Researcher: The target is a putative pre-16S rRNA nuclease from Bacillota: MRILGLDYGSKTIGVAVCDPFGWTAQGIETIERKEENNLVASIARLGEIIDQYKVEKIVLGLPKNMNNTEGERVEKTKQFQNRLIREFDLEVILWDERLSTMGASRALTAADMSAKKQKKVIDKMAAVFILQGYLDCH

The starting antibody Fv is: VH: QITLKESGPTLVKPTQTLTLTCTVSGFSETKAYDNWIRQPPGKALEWLGVINDDGYKKYNAAFMSRLTITKDNSKNQVVLTMNNMDPVDTATYYCARSDSDKFGIYFEYWGQGTLVTVSS VL: DIQMTQSPSSLSASVGDRVTITCKASQDIIHKLAWYQQKPGKAPKLLIYDASTRYTGVPDRFSGSGYGTDFTFTISSLQPEDIATYFCQQYRSAPLTFGQGTKLEIK

In silico complex, binder last:
Amino acid sequence: MRILGLDYGSKTIGVAVCDPFGWTAQGIETIERKEENNLVASIARLGEIIDQYKVEKIVLGLPKNMNNTEGERVEKTKQFQNRLIREFDLEVILWDERLSTMGASRALTAADMSAKKQKKVIDKMAAVFILQGYLDCH
Amino acid sequence: QITLKESGPTLVKPTQTLTLTCTVSGFSETKAYDNWIRQPPGKALEWLGVINDDGYKKYNAAFMSRLTITKDNSKNQVVLTMNNMDPVDTATYYCARSDSDKFGIYFEYWGQGTLVTVSS
Amino acid sequence: DIQMTQSPSSLSASVGDRVTITCKASQDIIHKLAWYQQKPGKAPKLLIYDASTRYTGVPDRFSGSGYGTDFTFTISSLQPEDIATYFCQQYRSAPLTFGQGTKLEIK
Repeated sequence: MRILGLDYGSKTIGVAVCDPFGWTAQGIETIERKEENNLVASIARLGEIIDQYKVEKIVLGLPKNMNNTEGERVEKTKQFQNRLIREFDLEVILWDERLSTMGASRALTAADMSAKKQKKVIDKMAAVFILQGYLDCH
Repeated sequence: QITLKESGPTLVKPTQTLTLTCTVSGFSETKAYDNWIRQPPGKALEWLGVINDDGYKKYNAAFMSRLTITKDNSKNQVVLTMNNMDPVDTATYYCARSDSDKFGIYFEYWGQGTLVTVSS
Repeated sequence: DIQMTQSPSSLSASVGDRVTITCKASQDIIHKLAWYQQKPGKAPKLLIYDASTRYTGVPDRFSGSGYGTDFTFTISSLQPEDIATYFCQQYRSAPLTFGQGTKLEIK
């Protein structure tokens, strides 16, 4: 089973996929959003990725921070979830990284590397972190 | 309905390359993940690697430097190639299939196995 | 790599006895555990997957339980045809790894 992990941001969508057995998440691309209100190009690109990897399920990350803007980001994420379900007819799981702390902590320990060397890949790794957290609990 | 059968040499000299072929008979309605697994005499099974119809491959890191798995979908054959054989590689070699449409891998179908002896 | 350790390594029991075999993982594997039966000179047969789900056609006397690192396989009433070696296997991560096996004999 291939599962797609998504980090839905205002300017970008981070994309990760797992191996067919759900062991390891790997980052595959970051989709740039030219306009936040227009998802047509982003959905088209996600469709290509879904077809290429034969994706059967999507894990969509929930916003991490509890500040004044989280409510709006959560609602936009839920709207995106609904759009993904309509377009692709796939199960879309919302995943809060805070709920997978134990699993995510083990993955971070296994990847124990210099934080400075990892800074360049942090933006590509957000979707990986979301998907790996889901895999570690399921 | 699904049947797997290993074929190839039963005796190999040290340093030689082993080539084993798994022939799959029957048809599955689910995804097929074909594996090579070996069992040294009196020891635990060792997973060597997996391949699927889309060319996805994963090898056990302990064998990765000398291991190649290929699949010919037109012939329903899965081929194991293992270089630089050593007497410690003496084992019964199995092909096995996972036919699950869920993630994770456990072996629903097994070949009969073939004993490969590596000796001078 | 995740090591799988079985106990006991061998076991003798009488027909009708309840038999219990344990398998311990060196790391958390959640429910990603399978049990196999292997008779002499034969390939393994799948009995249990996802720790507790019987595979199609497997008799009800075979059962499994556990989560995380500690797993149990049980034969509720041993039959003469149950003479075999039994293995656990984890599929939480690559490489897939197997227990060393438990050889079951009839007294």

Modeller: All structures and effects on binding here are computed predictions, not measurements.

Researcher: Numbering each chain sequentially, the first change is VH Phe103Pro. The phenylalanine rests against target Met1, Ile3 and His138. Does this reduce affinity?

Modeller: No, predicted affinity increases, and the change stays. Proline contacts target Leu135 instead, and VL Lys32 gains a hydrogen bond to that residue's backbone. The compact ring may let the loops settle closer.

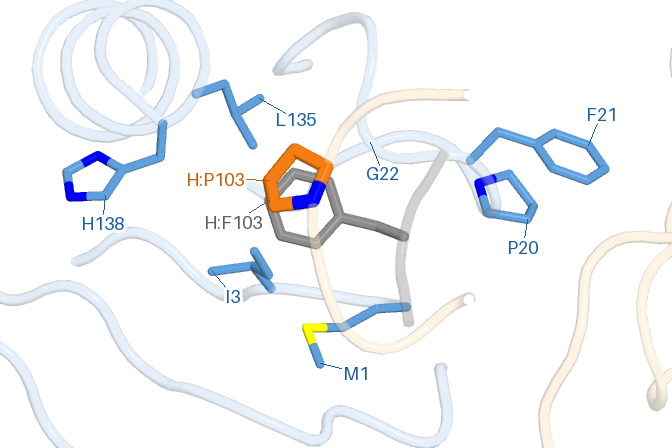
VH Phe103Pro near target Met1, Leu135 and His138, with the old side chain gray, the new orange and the target blue. Each close-up shows one of several predicted models, with close polar atoms joined by dashes; the text counts only contacts that most of the models share.

Researcher: VL Lys32 hydrogen-bonds to the backbone of target Leu135 and His138 and touches Asp136. True or false: VL Lys32Thr binds less tightly than the best design so far.

Modeller: True, predicted binding is far weaker, with no reliable placement on the target. Threonine is probably too short to reach those backbone groups.

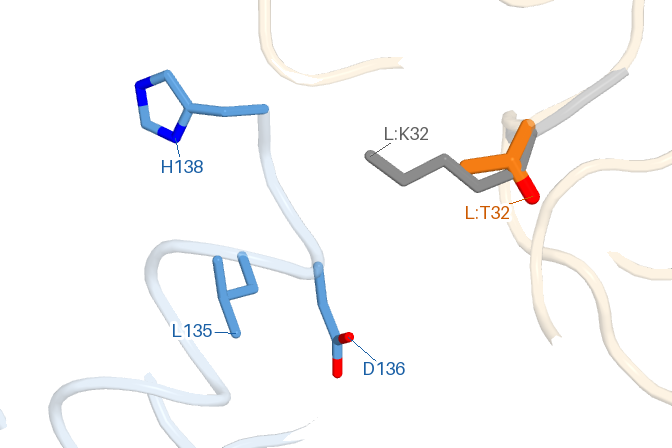
VL Lys32Thr overlaid on the earlier pose, beside target Leu135, Asp136 and His138.

Researcher: Next is VH Asn52Thr + VH Tyr56Leu + VL Ala94Val. The old residues contact target Phe21, Pro20 and Trp23, respectively. Could this boost binding?

Modeller: No, modelled binding falls sharply, and no dependable complex emerges. Reshaping these contacts with one target loop may spoil the fit, but no single change can be blamed.

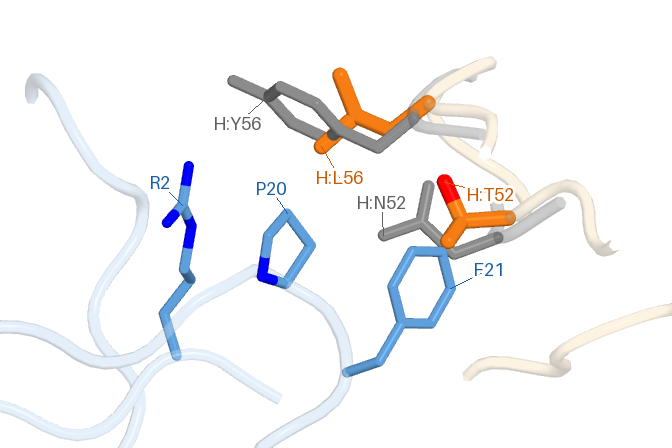
VH Tyr56Leu + VH Asn52Thr overlaid on the earlier pose, near target Pro20 and Phe21.

Researcher: VH Tyr33 hydrogen-bonds to the backbone of target Met1 and Pro20 and touches Phe21. VH Asp54 forms a salt bridge with target Lys54, VH Lys58 meets target Phe21 and Trp23, and VL Ile30 meets target Asp136. Does VH Tyr33Met + VH Asp54Val + VH Lys58Met + VL Ile30His strengthen binding?

Modeller: No, predicted binding weakens. Both methionines keep the aromatic contacts, histidine hydrogen-bonds to target Asp136, and VH Pro103 reaches target Gly22. Losing the salt bridge and tyrosine's hydrogen bonds may outweigh those gains.

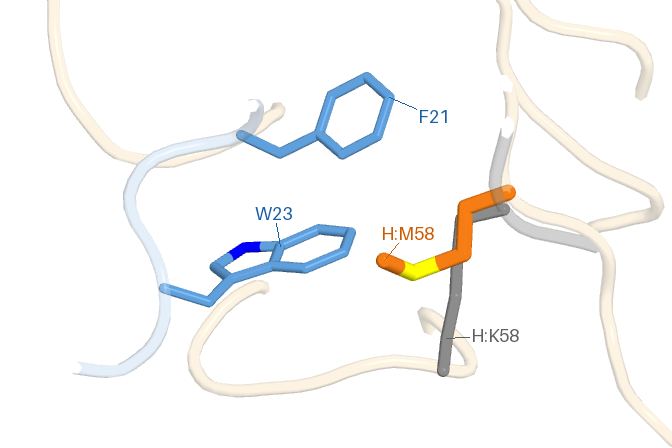
VH Lys58Met beside target Phe21 and Trp23.

Researcher: Take VH Pro103Ser + VH Gly104Phe + VL His31Thr. Proline contacts target Leu135, glycine grazes Phe21, and histidine meets Cys137. Does affinity drop?

Modeller: Yes, predicted affinity drops greatly, leaving the binding geometry uncertain. Replacing both proline and glycine may alter the shape of CDR-H3.

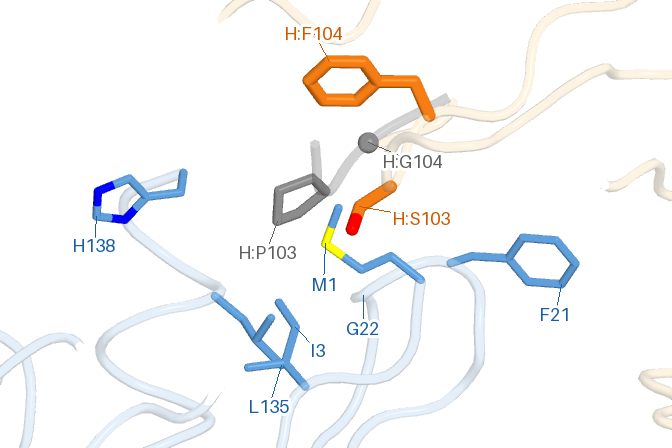
VH Pro103Ser + VH Gly104Phe near target Phe21 and Leu135.

Researcher: VH Lys57 only brushes target Phe21. True or false: VH Lys57Arg binds less tightly.

Modeller: False; predicted binding is roughly equal, and lysine stays. Arginine keeps the charge and the marginal contact, which probably explains the tie.

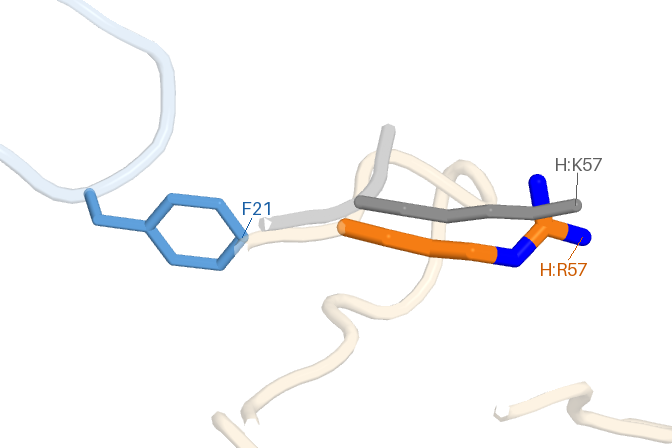
VH Lys57Arg near target Phe21.

Researcher: In VH Lys58His + VH Lys102Arg + VL Ala94Pro, the first lysine lies against target Phe21 and Trp23, the second grazes Met1, and alanine touches Trp23. Could this boost binding?

Modeller: Yes, binding is predicted to improve, and all three changes carry forward. The contact partners are unchanged, so they don't explain the gain. The more rigid histidine and proline might steady the fit around target Trp23.

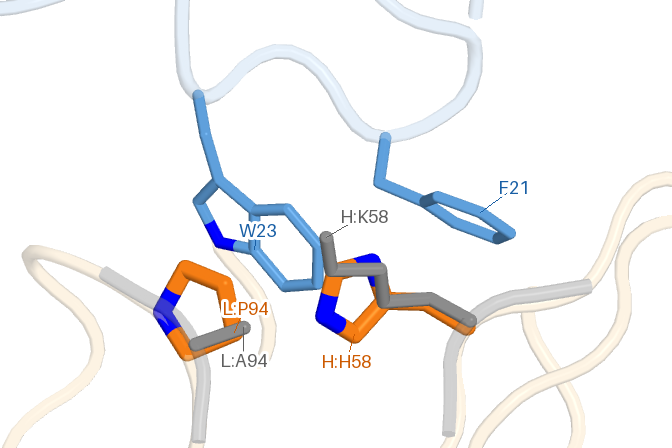
VH Lys58His + VL Ala94Pro beside target Phe21 and Trp23.

Researcher: VH Lys31 forms a salt bridge with target Glu56, and VH His58 contacts target Phe21 and Trp23. VL Ile30 and VL Pro94 meet target Asp136 and Trp23, respectively. Does VH Lys31Asn + VH His58Trp + VL Ile30Val + VL Pro94Met bring stronger binding?

Modeller: No, computed binding is far weaker, without a trustworthy pose. Removing the charge and crowding target Trp23 could both contribute.

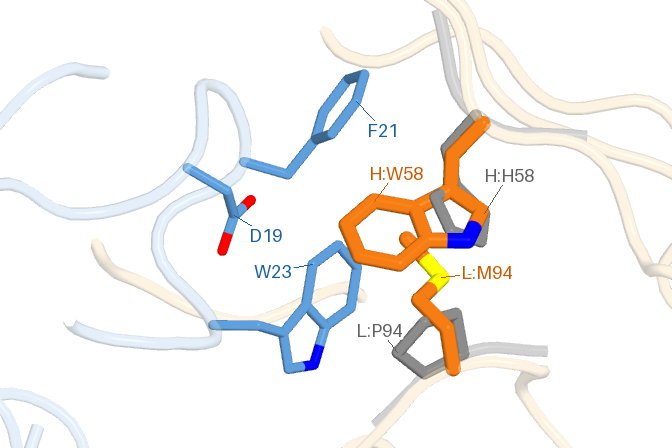
VH His58Trp + VL Pro94Met near target Phe21 and Trp23.

Researcher: VH Asp54Thr + VH Asp101Glu + VH Arg102Tyr replaces residues with faint contacts, the first to target Lys54 and the others to Met1. Does it reduce affinity?

Modeller: Yes, predicted affinity decreases. Threonine and tyrosine find no stable partner, glutamate skims target Met1 and Lys57, and VH Tyr56 loses target Phe21. Such small shifts leave the cause unclear.

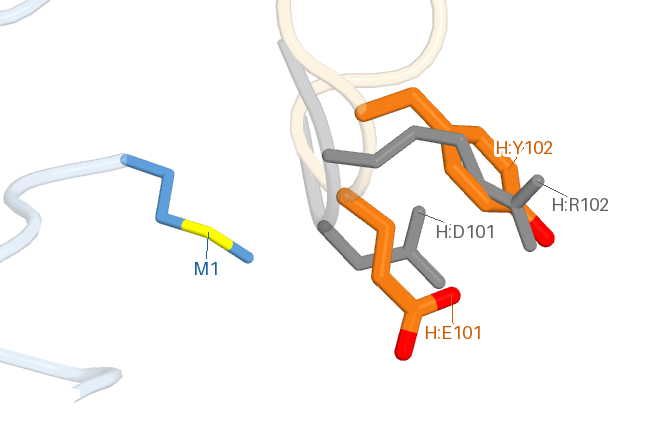
VH Asp101Glu + VH Arg102Tyr near target Met1.

Researcher: Consider VH Ile51Pro + VH Asp54Asn + VH Asp101Ile + VL Lys32His. The VH residues graze target Phe21, Lys54 and Met1, respectively, while the VL lysine bonds to the backbone of target Leu135 and His138. True or false: this variant binds less tightly.

Modeller: True, far less tightly in the prediction, with no convincing arrangement. Losing lysine's reach is a plausible cause, as with threonine, though proline could also distort CDR-H2.

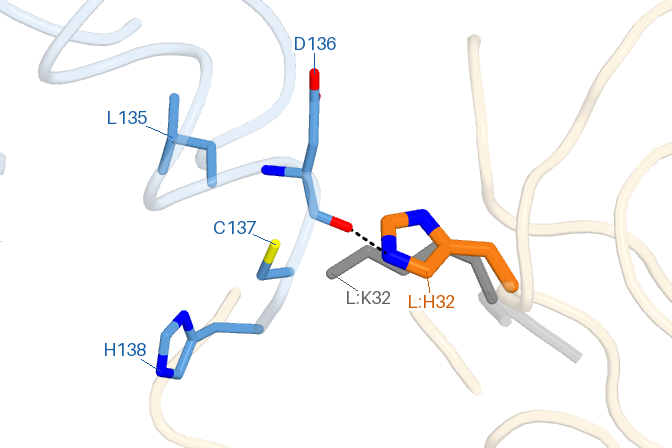
VL Lys32His beside target Leu135, Asp136 and His138.

Researcher: Now VH Lys31Arg + VH Tyr33Asn + VH Asp101Arg. Lysine pairs with target Glu56, tyrosine bonds to Met1 and Pro20 and touches Phe21, and aspartate brushes Met1. Could this boost binding?

Modeller: No, predicted binding stays level, so none is kept. The salt bridge and the contact with target Phe21 survive. VH Ser100 gains a backbone hydrogen bond to target Met1, and CDR-H2 adds contacts with target Asp19 and Pro20. Losing tyrosine's bonds and some packing against target Asp136, Cys137 and His138 may cancel that out.

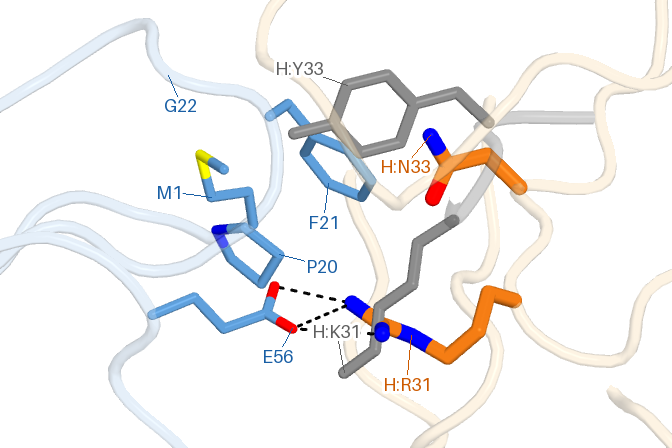
VH Tyr33Asn + VH Lys31Arg near target Met1, Phe21 and Glu56.

Researcher: In VH Tyr33Asn + VH Lys57Ile + VH His58Tyr, the old tyrosine has those same contacts, lysine skims target Phe21, and histidine meets Phe21 and Trp23. Does stronger binding result?

Modeller: No, modelled binding matches the best design so far, which stands. Aromatic contacts persist, the old tyrosine's hydrogen bonds go, and VH Asp54 sits near the similarly charged target Glu56. Those bonds appear dispensable here.

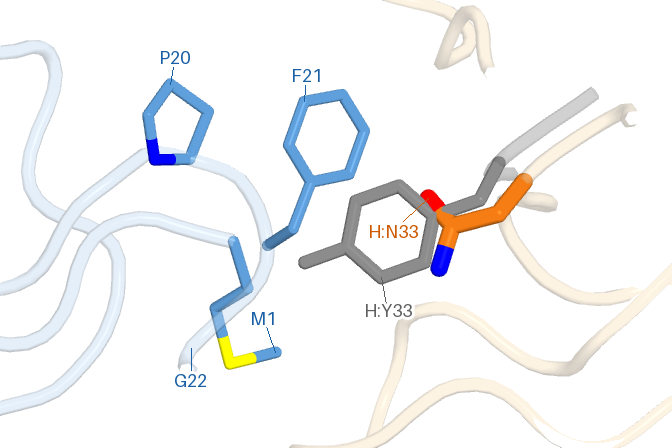
VH Tyr33Asn beside target Met1, Pro20 and Phe21.

Researcher: What about VH Tyr33Leu + VH Ile51Asp + VL Ile30Val + VL Pro94Lys? Besides the same tyrosine, this replaces residues that graze target Phe21 and contact Asp136 and Trp23, respectively. Does affinity fall?

Modeller: Yes, predicted affinity falls steeply, and the antibody cannot be placed reliably. Putting charges at two nonpolar positions may disrupt packing.

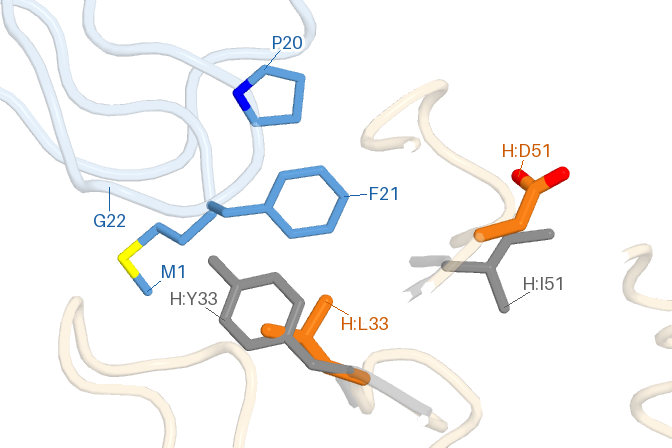
VH Tyr33Leu + VH Ile51Asp overlaid on the earlier pose, near target Pro20 and Phe21.

Researcher: VH Tyr33Asn + VH Asp54Lys + VH Lys57Leu + VH Asp101Arg replaces that tyrosine again, plus residues lightly touching target Lys54, Phe21 and Met1, respectively. True or false: it binds less tightly.

Modeller: False; it is predicted to bind more tightly, and all four changes stay. Asparagine retains target Phe21, leucine still grazes it, lysine lies against Lys54 and Glu56, and arginine against Met1. VH Ser100 and VH Gly104 gain backbone hydrogen bonds with target Met1 and Phe21, though VH Tyr56 loses the latter. Closer seating of CDR-H3 and less repulsion near target Glu56 may help, but this round isolates neither.

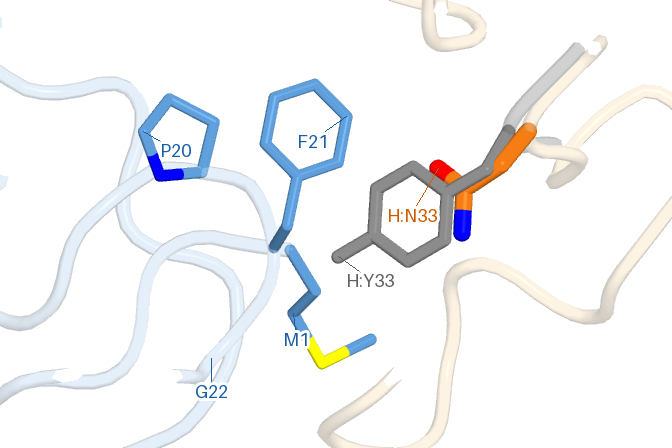
VH Tyr33Asn with target Met1, Pro20, Phe21 and Gly22.

Researcher: VL Lys32 now bonds to the backbone of target Leu135, Asp136 and His138, while VL Tyr91 and VL Ser93 brush target Trp23. Could VL Lys32His + VL Tyr91Ile + VL Ser93Met boost binding?

Modeller: No, expected binding is much weaker, with no well-defined complex. Every replacement of this lysine fares similarly, suggesting that its hydrogen bonds matter.

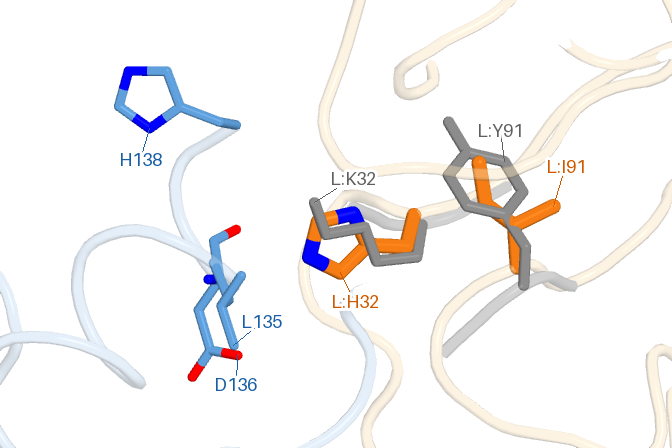
VL Lys32His + VL Tyr91Ile overlaid on the earlier pose, near target Leu135, Asp136 and His138.

Researcher: VL Pro94 rests against target Trp23. Does VL Pro94Val bring stronger binding?

Modeller: No, predicted binding weakens greatly. Valine still touches target Trp23, and VH Val50, VH Asn52 and VH Tyr56 gain contacts along that loop. However, VH Asn33 loses target Phe21, and both CDR-H3 backbone bonds disappear. Proline may hold a loop shape that positions the whole interface.

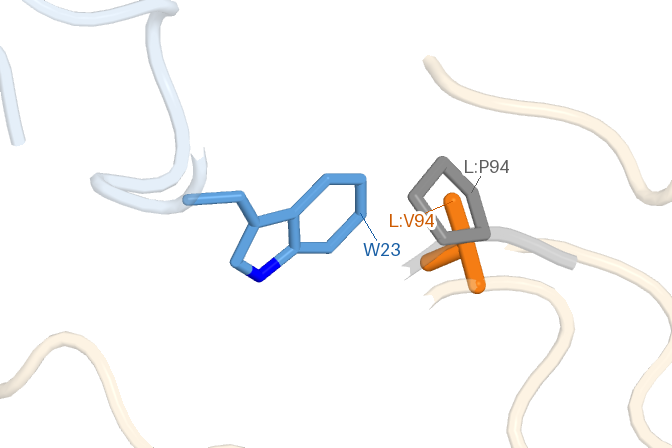
VL Pro94Val beside target Trp23.

Researcher: Which design is best overall?

Modeller: It carries VH Tyr33Asn + VH Asp54Lys + VH Lys57Leu + VH Lys58His + VH Asp101Arg + VH Lys102Arg + VH Phe103Pro + VL Ala94Pro. Its predicted binding is far better than the start's, with moderate confidence in the interface. Its sequence is: VH: QITLKESGPTLVKPTQTLTLTCTVSGFSETKANDNWIRQPPGKALEWLGVINDKGYLHYNAAFMSRLTITKDNSKNQVVLTMNNMDPVDTATYYCARSDSRRPGIYFEYWGQGTLVTVSS VL: DIQMTQSPSSLSASVGDRVTITCKASQDIIHKLAWYQQKPGKAPKLLIYDASTRYTGVPDRFSGSGYGTDFTFTISSLQPEDIATYFCQQYRSPPLTFGQGTKLEIK

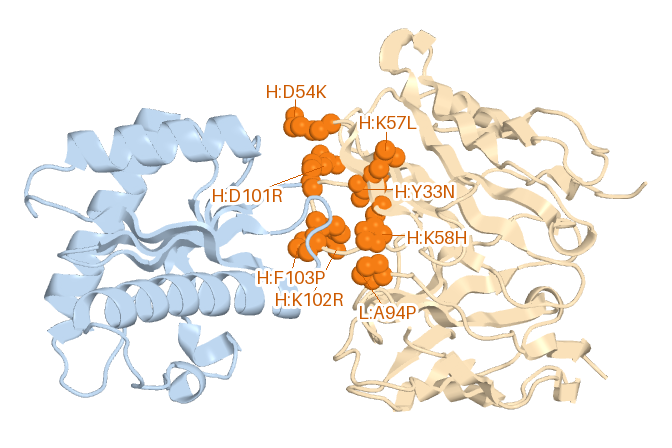
The whole final complex, with the target pale blue, the binder pale orange and changed side chains as orange spheres.

Researcher: What does this target want from a binder?

Modeller: The predictions favor snug packing around target Phe21 and Trp23, supplied by VH Asn33, VH Val50, VH His58, VH Ile105 and VL Pro94. They also favor compact VH Pro103 and VH Gly104, with the CDR-H3 backbone bonding to target Met1 and Phe21. Long, positive side chains suit the flanks: VL Lys32 reaches the target's C-terminal backbone, while VL Arg92 and VH Lys31 pair with target Asp136 and Glu56.

Single changes give the clearest support to VH Pro103, VL Lys32 and VL Pro94, whereas VH position 57 seems tolerant. The predictions argue against shortening VL Lys32 or putting valine at VL position 94 and, less certainly, against long side chains there or proline or aspartate at VH position 51.